# Binder variants against an ATP-grasp domain-containing protein

The target is an ATP-grasp domain-containing protein from Chloroflexota.

Target sequence: MNAWRVGLIYNMKKNVHVEPDAPTDALAEYDSVETVEALQEALEAGGNNVIRLEANETLLDSVRRIAPDICFNIAEGLRGDARESHVPAILEMLDIPYTASKVLGHAISLDKAATKRIWRDSGLPTAPFQVFHYGDEPLDPSLAFPLFVKPVHEGTGMGINSDSVTYDEAELRQQVQWVLKTYRQPALVESYLPGREFTVGLIGNRFLPGERSRNGLYDDRGYHLFPVLEIDANQGVGGGLYNVDAKSTVPGELGSPLYFCPADIPASLETELKELSVAAFEAIDALDVSRVDFRLGEDGRPYLIEINTLPGLNPVVSDICIMAHAEGMEYSRLINEILLLAAERYTREGKNLLVAPMVYQLPLREEVPVPRGKTNKWGRT

Starting binder: SEPRVEVIRPLDGKLIVIRVYLKDSLVVIFMSPDISEERLEDVVERIDEVKRDPNAREKIVEIVRS

Predicted starting complex, target first:
């Protein structure tokens, strides 16, 4: 199959300078060589020519010089409260298509408080919360302990430890100050959700009227919802919290997590989690791929925790890849579907990706009814 | 599908991953690469003994956290 010149854009852990006073988990969001190699192999198996592009200060020049047809972006950025939007912004300025959410979607999703405000405005279930910028703000009297404390602009369990669950105002103020000093960003304080923890991966984009899945993978709306993954984070260590340290513990240690996929839950809860995931994704205008995290409240109901618009894509350890594997989807299929979703989206926006840069395969898309006089893929009718 | 247990050692050496294929689900367990081979073999053997049990999920949790 002929293919695009694909710019694979990433940040590499070993190439990042870490200040001596950095948090112990400062590198948790950066990619391993293993992940970058697996992505390249998967994209090449889809027939693409892959060019690796590290997302550092040279990216603007290198991506302009290489001039890829489309970029596969996994770069989570180095610094800043909208760092996941740095690569999208550069690529948009250069008019280069790319996978996953755009500037606004990534920026919103990285800010847990902004995301929760949008979800709340949309009537979606998320825990009550307050943002602390200085640590001396009056605590909202409607928030009842225990309260959970985390950094506003970090993903993937960063800044979470056994002290994150607080049982009185003194503990709360201490933990808030720790976050403010250690991560140099606001602290998000929210009602503690004691129940089971789930995550839902999805790929897709909302269909325009009359569109339907060309390969049977996507539902009538345009989404593929993976089997729900449950995380059992071992209640005895870290207070049952999922964080970066939990994945590296030895058996018999109280921090070893187990993943169950599909989760053993009633069909009604499974459906609700999947429907909430789509609503959460659409509420922030996310695109192509995301992973949405939930916990059950004391009431047994699911509450949205966060959305990850650049979910990890390591074929063995990353949650969305585990979910795909659990349903029998090959890793290369997952990666190439994400690429194709972006390419289709840009083709609708006037880029000719599905016509110009490859041997175009119409069987990958169902024919969409076109108004009289619309051109086909070759500009002729 | 057929219940089985796989041990995966990712190339970067940062984790050991156990995949347990049960009748209708997948269980994934992450472990430190510093685990002794003897302890790893014991955990895997005990999981393998219960993989067909109707309560395998609960028993696997018990094995991993014992």
């Amino acid at each position: 199959m002929n293919a695009w010149r694909v710019g694979l854009i990433y940040n590499m852990k070993k190439n990042v300078h870490v200040e001596p006073d950095a948090p112990t988990d400062a590198l948790a969001e950066y990619d391993s060589v293993e992940t970058v190699e697996a992505l390249q192999e998967a994209l090449e198996a889809g027939g693409n020519n892959v060019i690796r592009l590290e997302a550092n200060e040279t990216l603007l020049d290198s991506v302009r010089r290489i001039a890829p047809d489309i970029c596969f972006n996994i770069a989570e950025g180095l610094r800043g409260d909208a760092r996941e939007s740095h690569v999208p912004a550069i690529l948009e300025m250069l008019d280069i298509p790319y996978t996953a959410s755009k500037v606004l979607g990534h920026a919103i999703s990285l800010d847990k408080a902004a995301t929760k405000r949008i979800w709340r405005d949309s009537g979606l279930p998320t825990a009550p919360f307050q943002v602390f910028h200085y640590g001396d703000e009056p605590l909202d009297p409607s928030l009842a302990f225990p309260l959970f404390v985390k950094p506003v602009h970090e993903g993937t369990g960063m800044g979470i430890n056994s002290d994150s669950v607080t049982y009185d105002e003194a503990e709360l103020r201490q933990q808030v100050q720790w976050v403010l000093k250690t991560y140099r960003q606001p602290a998000l304080v929210e009602s503690y959700l004691p129940g089971r923890e789930f995550t839902v991966g999805l790929i897709g984009n909302r269909f325009l009227p009359g569109e339907r899945s060309r390969n049977g993978l996507y539902d009538d709306r345009g989404y593929h919802l993976f089997p729900v993954l449950e995380i059992d984070a071992n209640q005895g260590v870290g207070g049952g919290l999922y964080n970066v340290d939990a994945k590296s513990t030895v058996p018999g240690e109280l921090g070893s997590p187990l993943y169950f996929c599909p989760a053993d839950i009633p069909a009604s809860l499974e459906t609700e989690l999947k429907e909430l995931s789509v609503a959460a994704f659409e509420a922030i205008d996310a695109l192509d791929v995301s992973r949405v995290d939930f916990r059950l409240g004391e009431d047994g109901r699911p509450y949205l925790i966060e959305i990850n618009t650049l979910p990890g894509l390591n074929p063995v350890v990353s949650d969305i890849c585990i979910m795909a594997h659990a349903e029998g989807m090959e890793y290369s299929r997952l990666i190439n579907e994400i690429l194709l979703l972006a390419a289709e989206r840009y083709t609708r926006e006037g880029k000719n990706l599905l016509v110009a840069p490859m041997v175009y395969q119409l069987p990958l898309r169902e024919e969409v009814p076109v108004p009289r006089g619309k051109t086909n893929k070759w500009g002729r009718t | 599908s057929e219940p089985r247990v796989e041990v995966i050692r990712p190339l970067d050496g940062k984790l050991i991953v156990i995949r347990v294929y049960l009748k209708d689900s997948l269980v994934v367990i992450f472990m430190s690469p510093d685990i002794s081979e003897e302890r790893l073999e014991d955990v895997v053997e005990r999981i393998d003994e219960v993989k067909r049990d109707p309560n395998a999920r609960e028993k696997i949790v018990e094995i991993v956290r014992s």

All structures and effects here are computed rather than measured, with each outcome drawn from a comparison of predicted interfaces.

## The second helix and an outer loop

Q: What does L11K+R65T do? Binder Leu11 grazes target Glu34, while binder Arg65 forms a salt bridge with target Asp232 and hydrogen bonds to nearby backbone.

A: Predicted binding is essentially unchanged, so the start remains the incumbent. In a shifted pose, Lys11 makes a backbone hydrogen bond to target Glu34 and Thr65 meets target Gln235, perhaps offsetting the lost bonds.

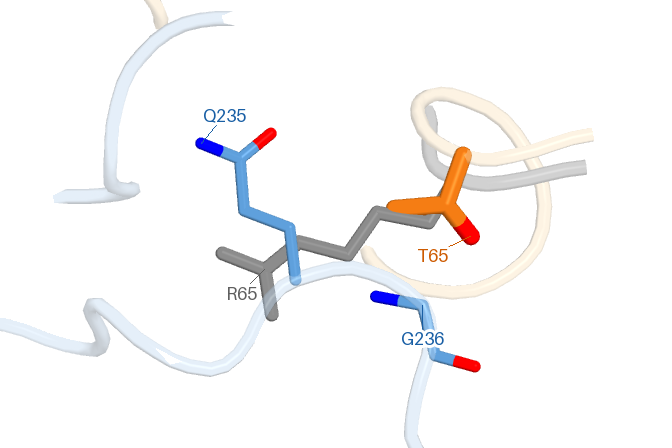
R65T near target Gln235 and Gly236 (blue), with the old side chain gray, the new one orange and the old binder overlaid on the new pose. Dashes in these pictures mark polar contacts in a single prediction; the text counts only contacts that most of the models share.

Q: Binder Val61 lightly brushes target Asp232, Leu258 and Phe260. How does V61A fare?

A: It scores level with the incumbent and is not kept. Ala61 only skims target Leu258, and the valine's faint contacts seem to matter little.

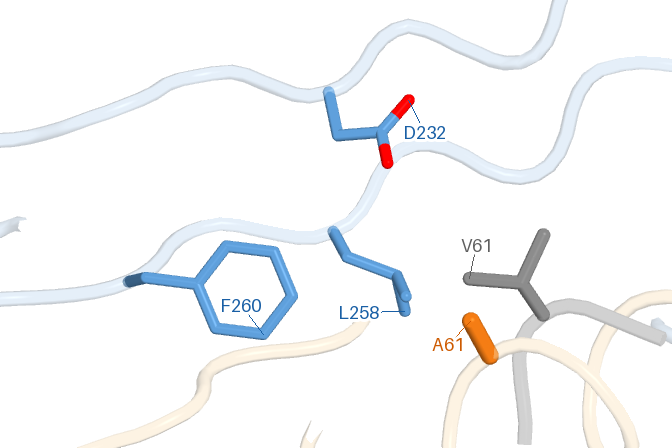
V61A beside target Asp232, Leu258 and Phe260.

## The binder's strands

Q: Binder Met31, on the third strand, rests against target Pro251. What follows from M31A?

A: Predicted binding is improved, making this the incumbent. Ala31 settles against target Leu254 as the pose shifts, and binder Phe30 and Ser32 gain hydrogen bonds to the backbone of target Gly255 and Gly252. The smaller side chain probably lets the strand fit this target loop more closely.

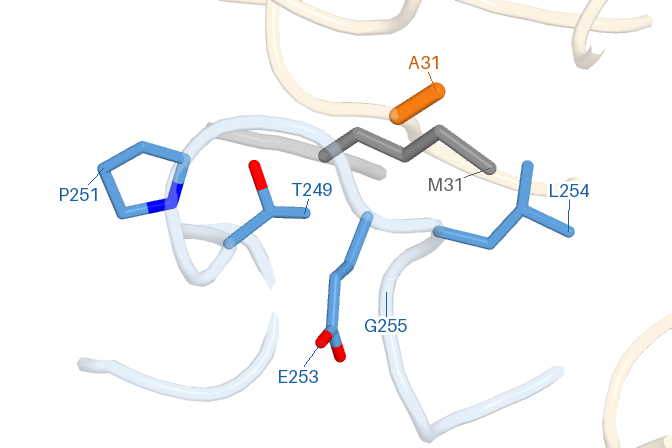
M31A with target Pro251, Leu254 and Gly255.

Q: What about P10Y+K14E? Binder Pro10 hardly reaches target Glu34 and Arg372, and binder Lys14 lies near the like-charged target Lys13.

A: The pair is predicted to boost binding and is carried forward. Tyr10 hydrogen bonds to target Asn314 and lies against Val316 and Val317, while Glu14 has no lasting contact. Added packing, relief of repulsion or both could be responsible.

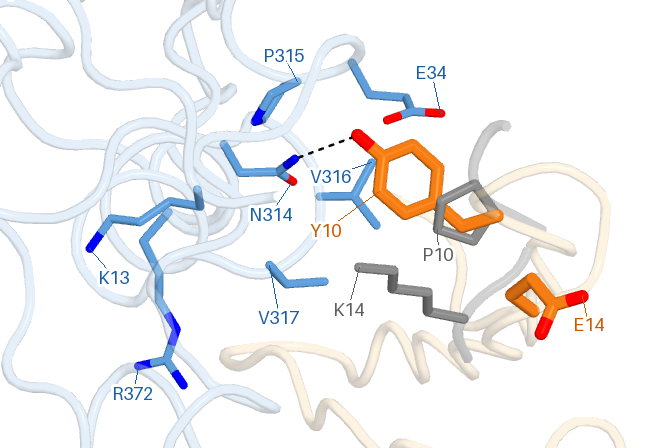
P10Y+K14E with target Lys13, Asn314, Val316 and Val317.

Q: Binder Phe30 leans on target Tyr259 and Val317, and its backbone pairs with target Gly255. What happens with F30E?

A: Predicted binding is about the same, and the incumbent stays. Glu30 keeps the backbone bond but loses the ring's packing. New contacts in the shifted pose, including binder Val28 with target Tyr259, may compensate.

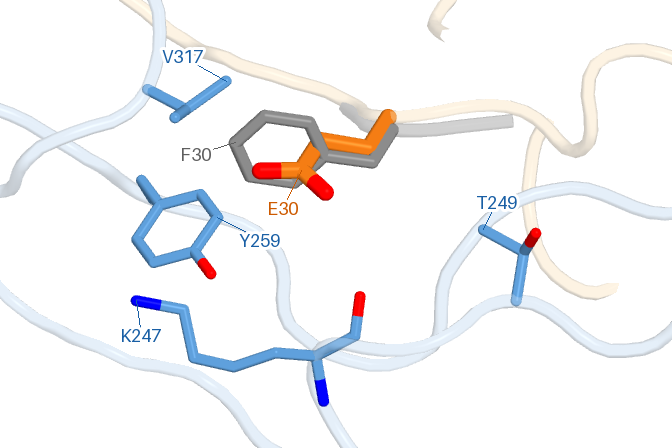
F30E among target Lys247, Thr249, Tyr259 and Val317.

## Around the target's Leu258–Cys261 strand

Q: How does Y10M+V17I+R57A compare? Binder Tyr10 contacts target Asn314, Val316 and Val317, and binder Val17 also meets Val316. Binder Arg57 touches target Phe260 and Asp264 and bonds to the Pro262 backbone.

A: It scores far below the incumbent. Met10 and Ile17 still reach the target's valines, but Ala57 is left with a glancing contact to target Phe260. Lost polar interactions are a possible cause, though this variant cannot separate the edits.

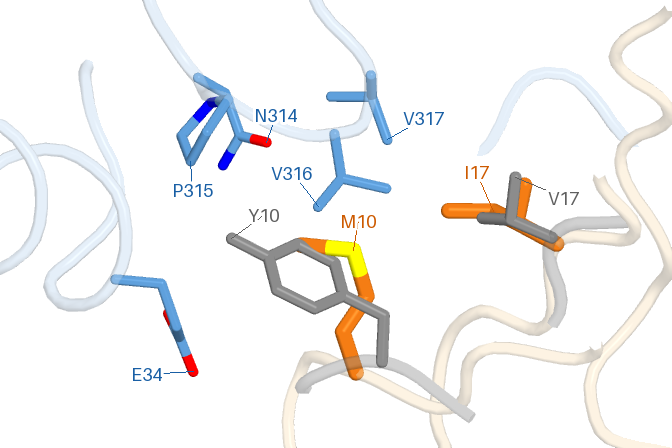
Y10M+V17I near target Asn314, Val316 and Val317.

Q: What does R57M do alone, replacing the binder arginine that touches target Phe260, Pro262 and Asp264?

A: Predicted binding is much weaker. Met57 retains contact with target Phe260, but the other two contacts disappear and the pose shifts. Hydrophobic bulk apparently cannot replace a positive, hydrogen-bonding group beside an acidic part of the target.

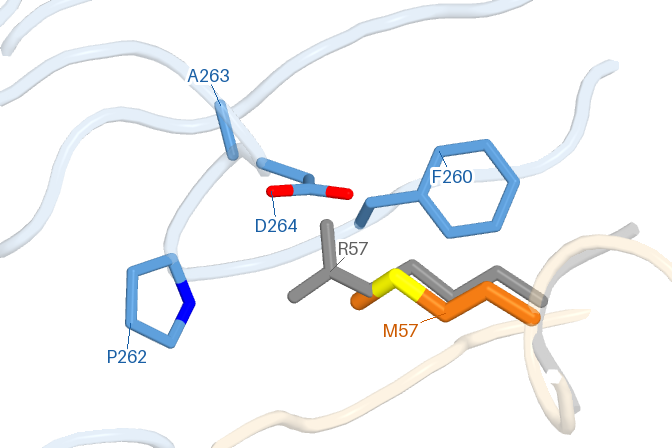
R57M beside target Phe260, Pro262 and Asp264.

Q: What is the effect of R19N+V27M+R65N? Binder Arg19 hydrogen bonds to target His325, binder Val27 sits on target Phe260, and binder Arg65 pairs with target Asp232.

A: Predicted binding is reduced. Met27 reaches target Leu258 as well as Phe260, and Asn65 bonds to target Asn234, but Asn19 has no stable partner. The short asparagines may give up more than the methionine adds.

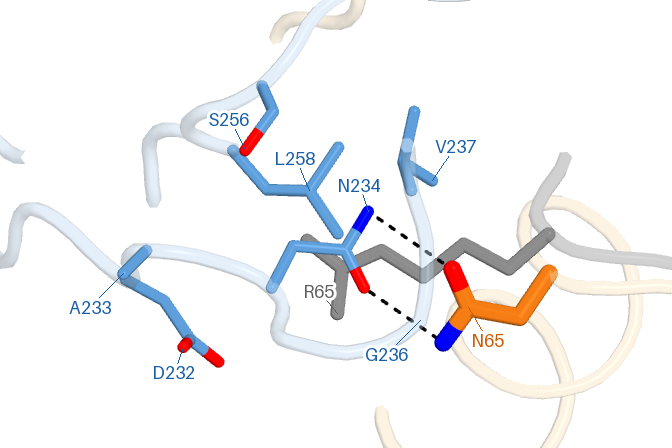
R65N with target Asp232, Asn234, Ser256 and Leu258.

Q: Binder Val27, Ala31 and Arg65 contact target Phe260, Leu254 and Asp232, respectively. How does V27S+A31L+R65I fare?

A: By the model, this variant is far less likely to bind. It cannot be placed reliably on the target, so no contacts explain the result. Crowding at binder position 31 would fit the earlier alanine result, but remains a guess.

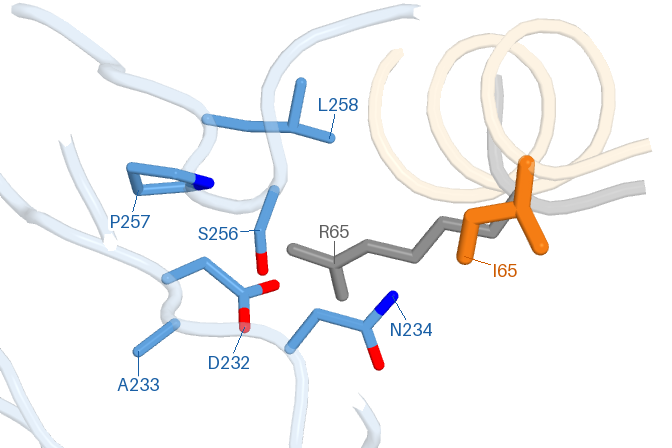
R65I near target Asp232, Asn234 and Leu258, with the variant overlaid on the incumbent's pose.

Q: What comes of Y21W+R57E+R65P? Binder Tyr21 hydrogen bonds to target His325, while binder Arg57 and Arg65 lie against target Asp264 and Asp232, among other neighbours.

A: These edits are predicted to diminish binding sharply. Trp21 touches target His325 and Ala326 without the hydrogen bond, Glu57 brings negative charge near target Asp264, and Pro65 makes no steady contact. Repulsion plausibly contributes, and proline may also disturb the end of the helix.

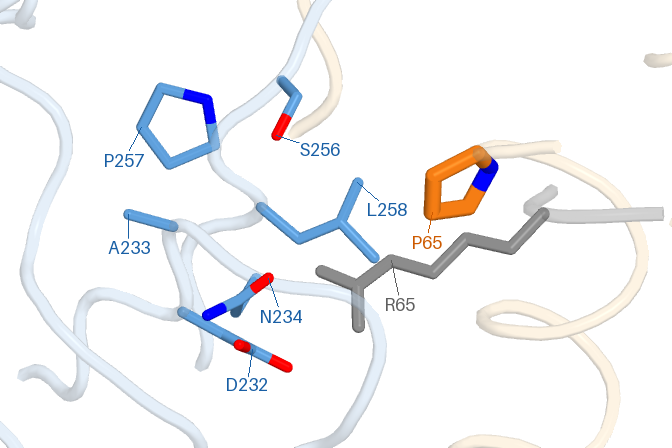
R65P near target Asp232, Asn234 and Ser256.

## The target's Asp232 and Glu34 regions

Q: Binder Asp34 skims target Pro251 and Gly252, and binder Val61 now rests on target Leu258. What does D34N+V61W do?

A: The variant scores below the incumbent. Asn34 remains peripheral, whereas Trp61 spreads across target Asp232 to Gln235 and hydrogen bonds to Asp232. Binder Arg57 trades target Pro262 and Asp264 for a salt bridge with Asp232. The contacts do not clearly explain the decline, although the large ring may fit awkwardly.

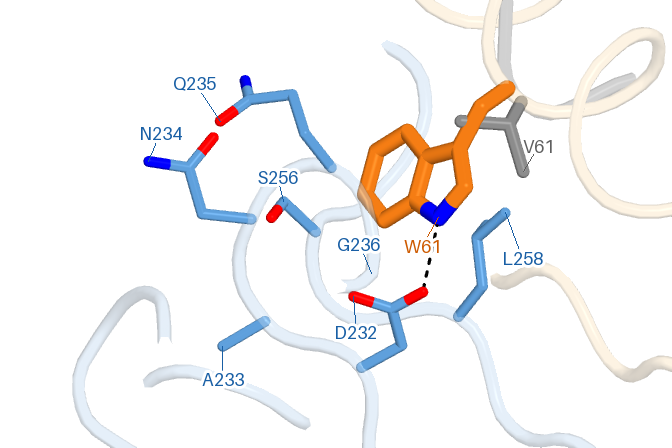
V61W with target Asp232, Asn234, Gln235 and Leu258.

Q: How does Y10A+D24E+V61A compare? Binder Tyr10 contacts target Asn314, Val316 and Val317, binder Asp24 grazes target Pro262, and binder Val61 meets target Leu258.

A: Predicted binding is stronger, and all three edits enter the incumbent. Ala10 touches target Val316, Ala61 gains a backbone hydrogen bond to target Asn234, and Glu24 stays marginal. In the shifted pose, binder Ile8 and Leu11 reach the target's valines, and binder Arg57 forms salt bridges with target Glu230 and Asp232. Smaller side chains may permit this reseating, but no single edit can take the credit, and V61A alone is neutral in the starting binder.

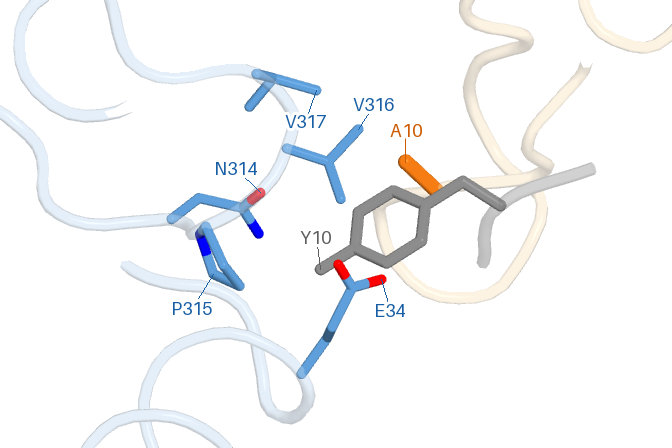
Y10A beside target Asn314, Val316 and Val317.

Q: What happens with A10M+R57Y? Binder Ala10 touches target Val316, and binder Arg57 lies on target Phe260 while pairing with Glu230 and Asp232.

A: Predicted binding is greatly reduced. Met10 adds contacts with target Glu34 and Val317, and Tyr57 hydrogen bonds to target Asp232 but cannot form salt bridges. Loss of positive charge fits every replacement of Arg57, although Met10 may share the blame.

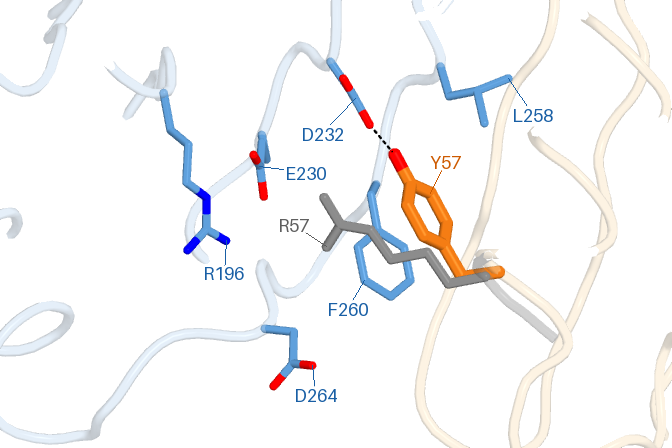
R57Y among target Arg196, Glu230, Asp232 and Phe260.

Q: What about L11K+D12Y+R19Q? Binder Leu11 and Asp12 make backbone hydrogen bonds to target Glu34, and Leu11 also touches target Asn314 and Val317. Binder Arg19 bonds to target His325.

A: Predicted binding is weaker, so the incumbent stands. Lys11 gains a salt bridge and Tyr12 a hydrogen bond with target Glu37, while Gln19 scarcely reaches target His325. The lost bonds and leucine packing probably outweigh these gains.

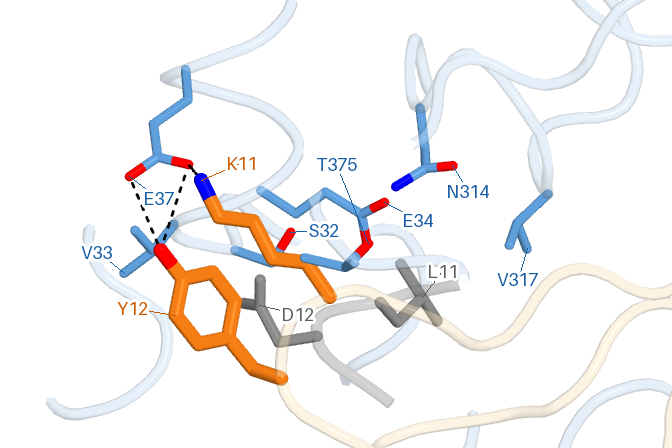
L11K+D12Y with target Val33, Glu34, Glu37 and Val317.

## The whole interface

The best design carries P10A+K14E+D24E+M31A+V61A and scores far above the start.

Final binder: SEPRVEVIRALDGELIVIRVYLKESLVVIFASPDISEERLEDVVERIDEVKRDPNAREKIAEIVRS

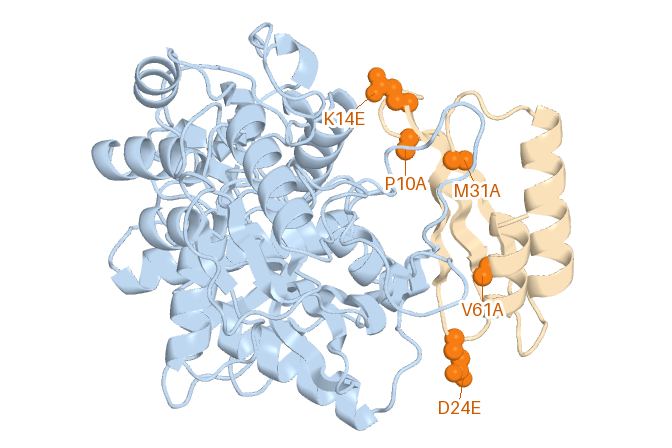
The final complex, with the target pale blue, the binder pale orange and side chains that differ from the start as orange spheres.

The predictions favor a binder whose third strand pairs, through the backbone of Leu26 and Val28, with target Cys261 and Tyr259. Hydrophobic binder Val27 and Ile29 cover target Phe260 and Leu258, while binder Ile8, Ala10, Leu11, Leu15 and Val17 gather around target Val316 and Val317.

The clearest predicted preferences in the binder are a small residue at 31, against target Leu254, and arginine at 57, facing the target's acidic residues. Combined edits give more tentative support to alanine at 10 and 61, and to Arg19 and Tyr21 as hydrogen-bond partners for target His325. Binder Phe30 and Arg65 can each be replaced without predicted loss in one setting.

The predictions argue against a neutral or acidic residue at binder position 57, bulk at 31 and, less certainly, a large ring at 61 or a shorter side chain at 19.